# Editing a nanobody against a nuclear transport factor 2 family protein

The target was a nuclear transport factor 2 family protein from Actinomycetota.

Target sequence: MNPRRLTYTSALERWDRDGIVDALSEDVVIHVAVHDGAMPGKDIARFLFGVLAEELGPMHVTDEIMEDHKAVVLFETSIGEHTAQGLNVMTLDPAGAITELTVFFRPLESLQRIADVIGARMAARFGPAPP

Starting nanobody, numbered sequentially rather than by an antibody scheme: QVQLAESGGGLVQAGGSLRLSCAASGRGFTLLFMGWFRQAPGKERDFVAGILWFNGKTYYADSVKGRFTITRDNYKNTLYLQMDSLKPEDTAVYYCKGVVYIRGDGEASDVWGQGTLVTVSS

Co-folded model of the target and the binder:
Amino acid sequence: MNPRRLTYTSALERWDRDGIVDALSEDVVIHVAVHDGAMPGKDIARFLFGVLAEELGPMHVTDEIMEDHKAVVLFETSIGEHTAQGLNVMTLDPAGAITELTVFFRPLESLQRIADVIGARMAARFGPAPP
Amino acid sequence: QVQLAESGGGLVQAGGSLRLSCAASGRGFTLLFMGWFRQAPGKERDFVAGILWFNGKTYYADSVKGRFTITRDNYKNTLYLQMDSLKPEDTAVYYCKGVVYIRGDGEASDVWGQGTLVTVSS
């Protein structure tokens, strides 16, 4: 077992948005769990992790697997009264910054609840002004 | 930077149809929202229809519901507006708007196209 964690993983377990974002490269690409399409850039990552930190329950990292320039973090959390399991698959550059982050959640009901919350927050922040 | 390129405007008789397109291009941006606004002479710019880019949710002004259909090509960053059952009241310059994060700015920004004229004759 490698006793050292990625700084990303430690920040994630604390819901430390600034620490999470600092672990990302400037050119990071995020593949969100809830919709198709890639989301480039740290600014959208900061927004998304901010929403998750506010809406999801305590984060408990259950495993971290590292191989060369790849890492996988497994975790448990909750949304409302519903438990959720998730994982992050990450690609690292030579400096250890995350250049690609893919997010997965289960079960379906919890994934759907997370999608609904993110969608509402995106709509409130970036959607059209009220008529 | 990011640029919006509109096309598809023109002259049409009442009851007719037109299809507008808006393509977002450039480097270092993340698209959050795209929509159409319109401005008749002497009037303010009014929302017509839009899509939240994150999840594809659509929004329509009440005046166009049932007559206009907004769609997108998510991978080409292109927005489409199908306008059916056009009325003289729909005559306006139609502007494409994008809400984007531009790399390095830290805040979302509005970007506007140059506009395309739609004229509906009676």

Every structure and effect on binding described here was predicted by computer, not measured.

## Candidate 1: G28N

Replacing G28 in the nanobody's CDR1 with asparagine weakened the modelled interaction, and the starting design remained the baseline. Neither residue made a lasting contact with the target, but Y101 in CDR3 stopped packing against target F126. Glycine permits backbone conformations that other residues adopt less readily, so the effect may have been indirect, through the shape of the loop.

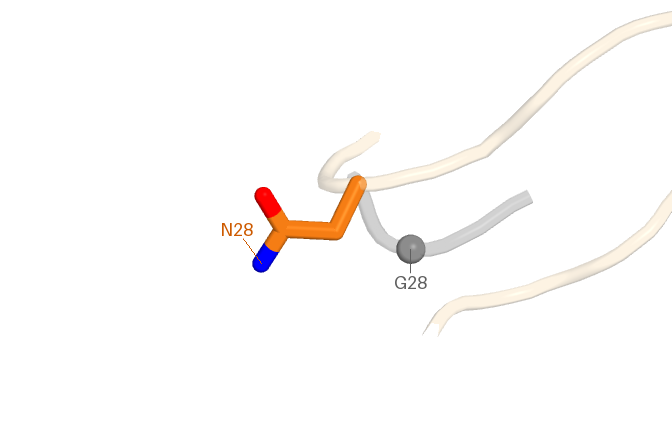
The G28N site, with no target residue near enough to draw; in close-ups the old side chain is gray, the new one orange and target residues blue. Throughout, dashed lines are the polar contacts of just the one model drawn; some don't hold up in repeat predictions, and the text doesn't count them.

## Candidate 2: L31N

The CDR1 edit L31N left the modelled interaction essentially unchanged and was not kept. Neither leucine nor asparagine engaged the target consistently, which probably explains why a polar side chain could stand in for a hydrophobic one.

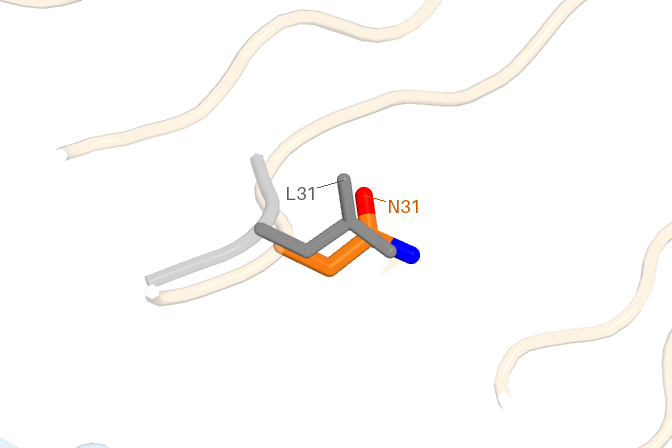
The L31N site, with no target residue within drawing range.

## Candidate 3: L31N and L52Y

With L31N joined by L52Y in CDR2, the nanobody underperformed the baseline by a wide margin in silico. Its L52 had rested against M122 and A123 in a target helix, whereas the candidate could not be placed reliably. Since L31N alone had been neutral, suspicion fell on the bulkier tyrosine in this setting, or on the combination.

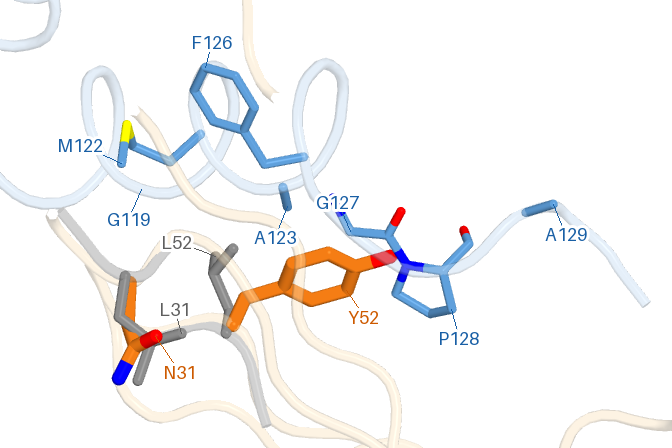
L52Y and L31N, with the candidate laid onto the baseline pose, and target G119, M122, A123 and F126 to A129.

## Candidate 4: L52Y and E107D

Pairing L52Y with the CDR3 edit E107D made the modelled interaction much weaker. The binder's E107 had no regular partner on the target, and again no trustworthy pose emerged. The edit shared by both recent setbacks was L52Y, suggesting that the starting design did not readily accommodate a ring beside target M122 and A123, although tyrosine was never tested alone.

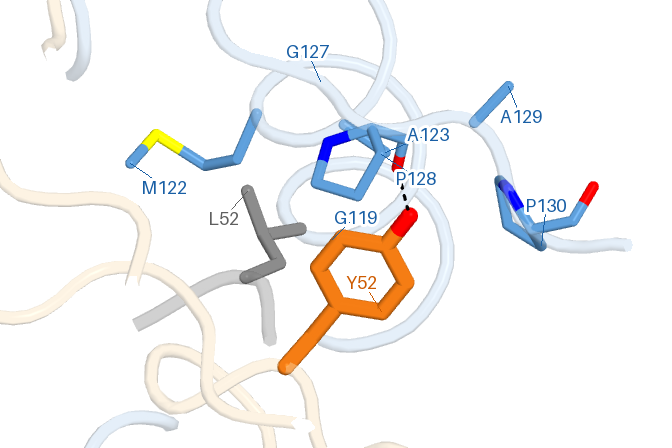
L52Y beside target G119, M122, A123 and G127 to P130.

## Candidate 5: L32I and A108S

A candidate carrying L32I in CDR1 and A108S in CDR3 outperformed the starting design in silico and became the baseline. Both original residues had packed against target F126. Isoleucine preserved that contact and also reached target M122, while serine kept its packing and added a hydrogen bond to the F126 backbone. A branched hydrocarbon suits those nonpolar side chains, and a small hydroxyl suits an exposed backbone, but the two contributions could not be separated.

The pose also shifted. Binder T30 and F54 gained packing on target M39 and A115, respectively, and binder N55 formed a hydrogen bond to target D116. In exchange, binder F33, F47 and L52 lost their respective contacts with target G127, P128 and M122.

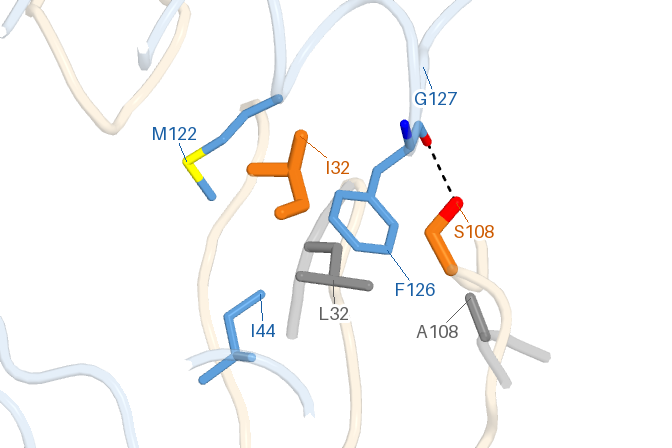
L32I and A108S with target I44, M122, F126 and G127.

## Candidate 6: G28N and S109E

G28N together with S109E in CDR3 sharply weakened the modelled interaction, and neither edit was retained. Binder G28 had grazed target P40, but asparagine held no contact, and position 109 stayed unengaged with either side chain. The nanobody adopted a different pose, which these marginal contacts did not explain.

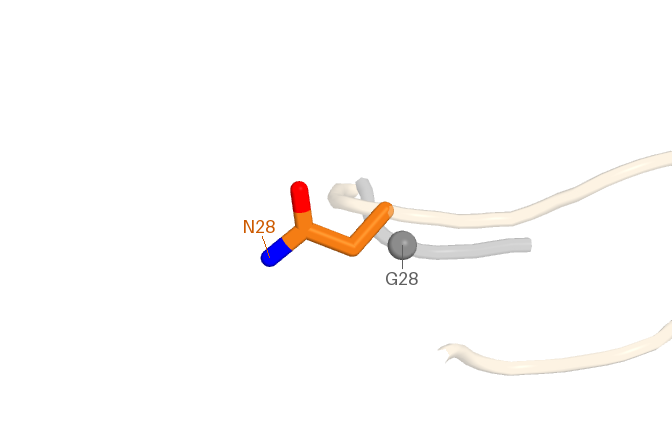
G28N, with the baseline binder laid onto the new pose and no target residue close enough to show.

## Candidate 7: G28N

On its own, G28N badly underperformed the baseline in silico and was discarded. The faint contact with target P40 disappeared and the pose shifted. Binder T30 moved from target M39 to P40, while binder I32 and F33 picked up target I44 and G127. However, F54 in CDR2 lost its packing on target A115 and G119. This single edit was therefore enough to unsettle the pose, perhaps by reshaping CDR1.

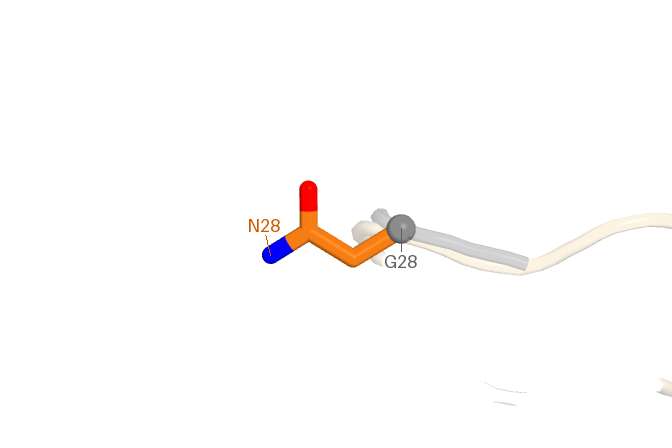
G28N, with the baseline binder superposed on the new pose and no target residue in range.

## Candidate 8: G28N and W53G

The modelled interaction was also far weaker when G28N was combined with W53G in CDR2, so the baseline stood. Binder position 28 again lost touch with target P40. The tryptophan had only brushed target H35, and in a different pose the glycine brushed target G37. Removing a large ring could have loosened CDR2, but G28N alone had already produced a large decline.

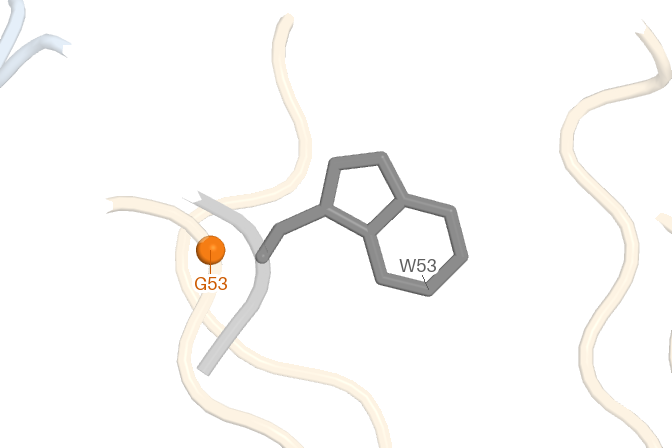
W53G, with the baseline binder laid onto the new pose and no target residue near enough to appear.

## Candidate 9: L52Y and R103T

Combining L52Y with R103T in CDR3 strengthened the modelled interaction, and both edits entered the baseline. Leucine had packed only on target A123. Tyrosine kept that contact, lay against target P128 and P130, and hydrogen-bonded to the backbone of P128 and A129. Such a proline-rich loop offers both nonpolar rings for an aromatic face and backbone groups for a hydroxyl. Binder Y59 also gained packing on target P131.

The binder's R103 had formed a salt bridge with target D27, hydrogen-bonded to the E26 backbone and packed on G41. Threonine traded all of these for a hydrogen bond to the target's P40 backbone. Binder N55 and N74 also lost hydrogen bonds, to target D116 and the D36 backbone respectively.

The contrast with candidates 3 and 4 suggested that tyrosine depended on context. The pose shift that accompanied L32I and A108S, or the shorter residue at 103, may have allowed it to fit.

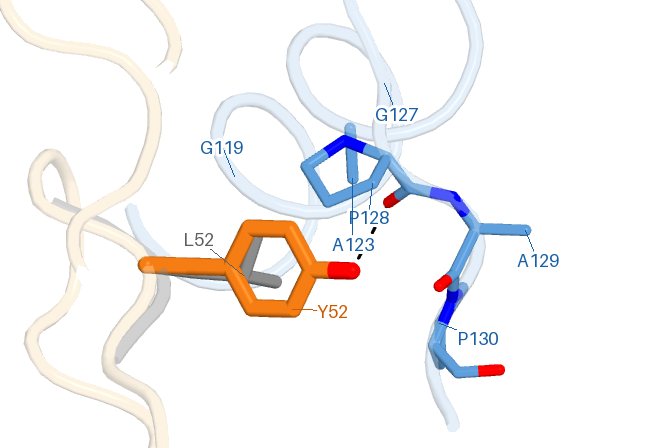
L52Y with target G119, A123 and G127 to P130.

## Candidate 10: G28N and S109E

Against this baseline, G28N with S109E performed about equally in silico and was not adopted. Asparagine now preserved the glancing contact with target P40, and binder position 109 still had no stable partner. The same pair had been costly in candidate 6, so any need for glycine was conditional. The more extensive anchoring around binder Y52 may have made the pose more tolerant.

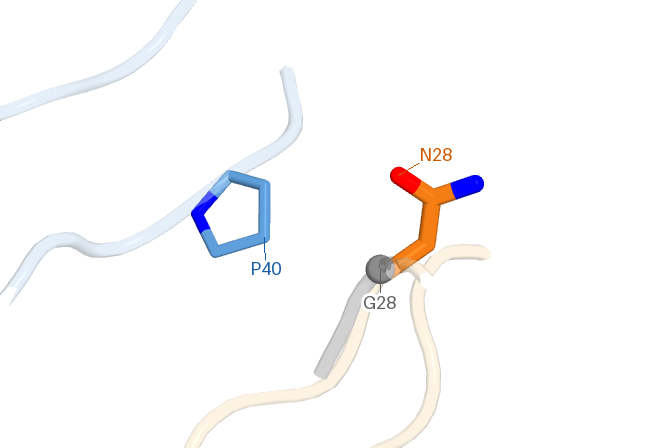
G28N next to target P40.

## Candidate 11: L31N

L31N made no appreciable difference to the modelled interaction, and leucine stayed. As in candidate 2, neither side chain settled against the target, consistent with a position that contributed little to recognition.

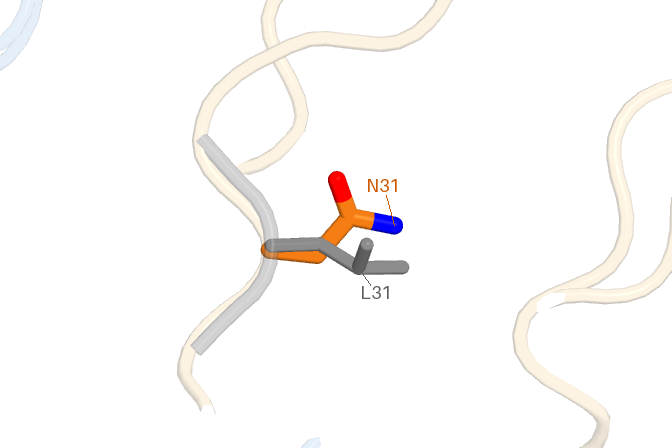
The L31N site, where no target residue is close enough to be drawn.

## Candidate 12: G104E and S108E

Two CDR3 edits, G104E and S108E, caused the candidate to underperform severely in silico, and both were dropped. The backbone of binder G104 had hydrogen-bonded to target D43, and binder S108 had packed on target F126 and bonded to its backbone. No dependable pose was found with the glutamates. One might have been repelled by D43, and the other might have been too long for the site beside F126, but neither was examined separately.

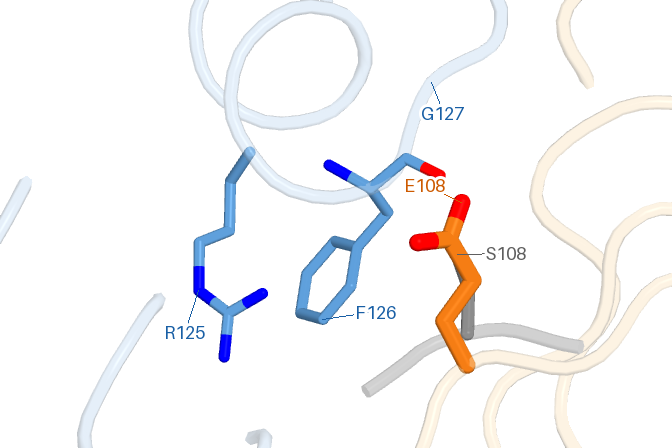
S108E, with the candidate laid onto the baseline pose, near target R125, F126 and G127.

## Candidate 13: I102E

A much weaker modelled interaction followed the single CDR3 edit I102E, which was rejected. Neither residue contacted the target persistently. Elsewhere, binder T30 gained a hydrogen bond to the target's A38 backbone, but binder Y52, F54 and N74 lost packing on target P128, A115 and H35, respectively. Isoleucine may have supported the nanobody's own loop structure, or the added charge may have been unfavorable near an acidic target surface.

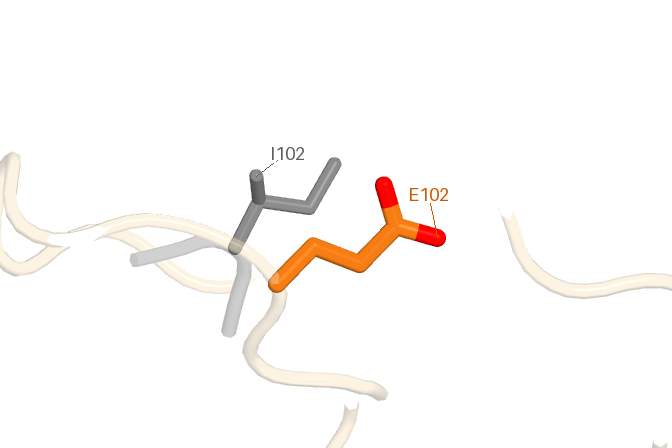
The I102E site, with no target residue nearby to draw.

## Candidate 14: F33L and Y101F

F33L in CDR1 with Y101F in CDR3 greatly underperformed in silico, leaving the baseline in place. Binder F33 had packed on target P128, while Y101 had lain against target D43, I44 and F126 and hydrogen-bonded to D43. The candidate's pose was too uncertain to interpret. The edits removed a ring beside a proline and a hydroxyl beside an aspartate, and either loss could have mattered.

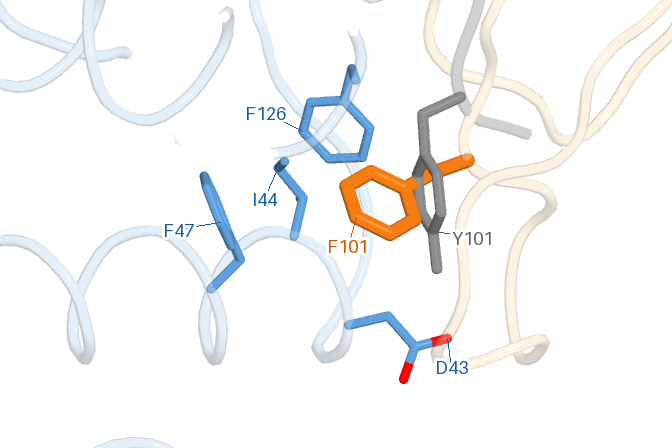
Y101F among target D43, I44, F47 and F126.

## Candidate 15: T103N

With T103N in CDR3, the modelled interaction grew stronger, and asparagine was carried into the baseline. Threonine's hydrogen bond to the target's P40 backbone gave way to bonds with the backbone of K42 and D43, plus packing on G41 and D43. These target residues lie at the start of a helix, where backbone NH groups are available to an acceptor such as asparagine's amide oxygen. That fit probably accounted for the gain, even though binder S108 lost its packing on target F126.

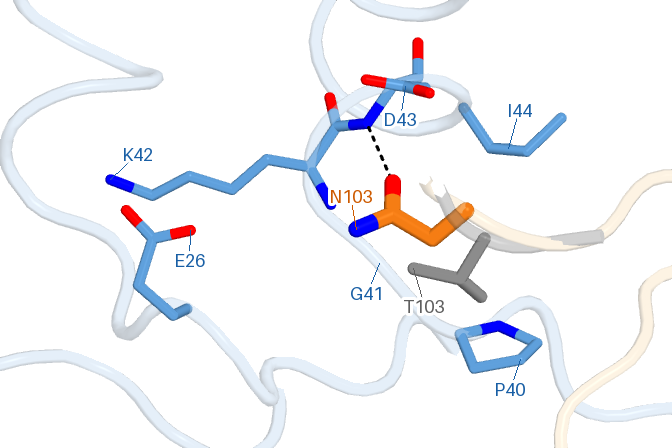
T103N with target E26 and P40 to I44.

## Candidate 16: T30S and Y52F

The pairing of T30S in CDR1 and Y52F in CDR2 weakened the modelled interaction considerably and was not kept. Threonine had packed on target M39 and I44, whereas serine, lacking the methyl group, only skimmed A38, M39 and P40. Phenylalanine still packed on target A123 and P128 but lost P130 and both backbone hydrogen bonds. Binder N74 gained a hydrogen bond to target D36, and binder S108 regained packing on target F126, without compensating. Both the methyl and the hydroxyl may have been useful, though their shares remained unresolved.

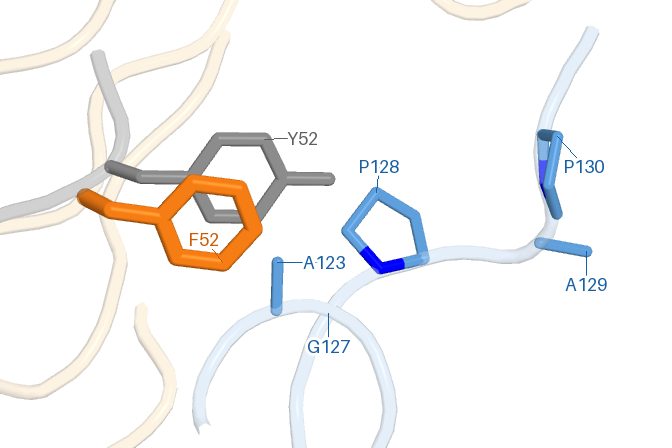
Y52F against target A123 and G127 to P130.

## The final design and the target's preferences

Candidate 15 was the best design overall. It carried L32I, L52Y, R103N (by way of threonine) and A108S, far outperformed the starting nanobody in silico, and had a confidently predicted interface.

Final sequence: QVQLAESGGGLVQAGGSLRLSCAASGRGFTLIFMGWFRQAPGKERDFVAGIYWFNGKTYYADSVKGRFTITRDNYKNTLYLQMDSLKPEDTAVYYCKGVVYINGDGESSDVWGQGTLVTVSS

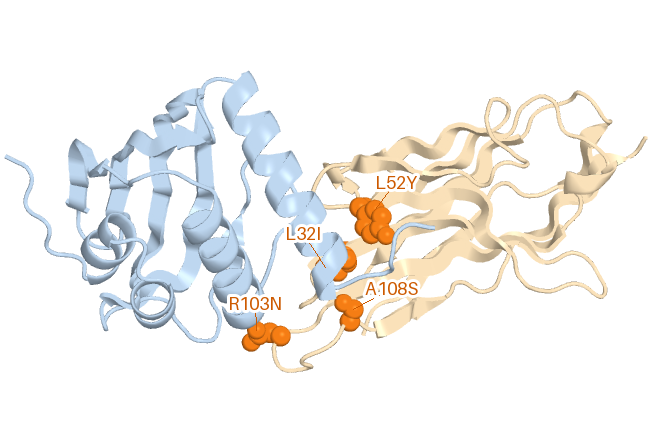
The final complex, with the target pale blue, the binder pale orange and side chains that differ from the start as orange spheres.

The predictions favored hydrophobic packing bordered by hydrogen bonds, many of them to the target's backbone. Binder F54, never edited, covered target V32, V34, M39, A115, I118, G119 and M122. A branched aliphatic residue at binder position 32 met target F126, and T30 met target M39 and I44. The target's P128 to P131 loop was matched by aromatic residues at binder positions 33, 47, 52 and 59, with tyrosine at 52 supplying hydrogen bonds in the context of the other retained edits.

In CDR3, the favored arrangement placed Y101 between target D43, I44 and F126, a neutral amide at 103 against the K42 and D43 backbone, and glycine at 104 beside D43. A small hydroxyl at binder position 108 bonded to the target's F126 backbone, near a salt bridge from binder E107 to target R125.

The predictions argued against glutamate at binder position 102 or at 104 and 108 together, and against the paired trimming of T30 and Y52 or of F33 and Y101. Glycine was the safer choice at 28, whereas position 31 tolerated either leucine or asparagine.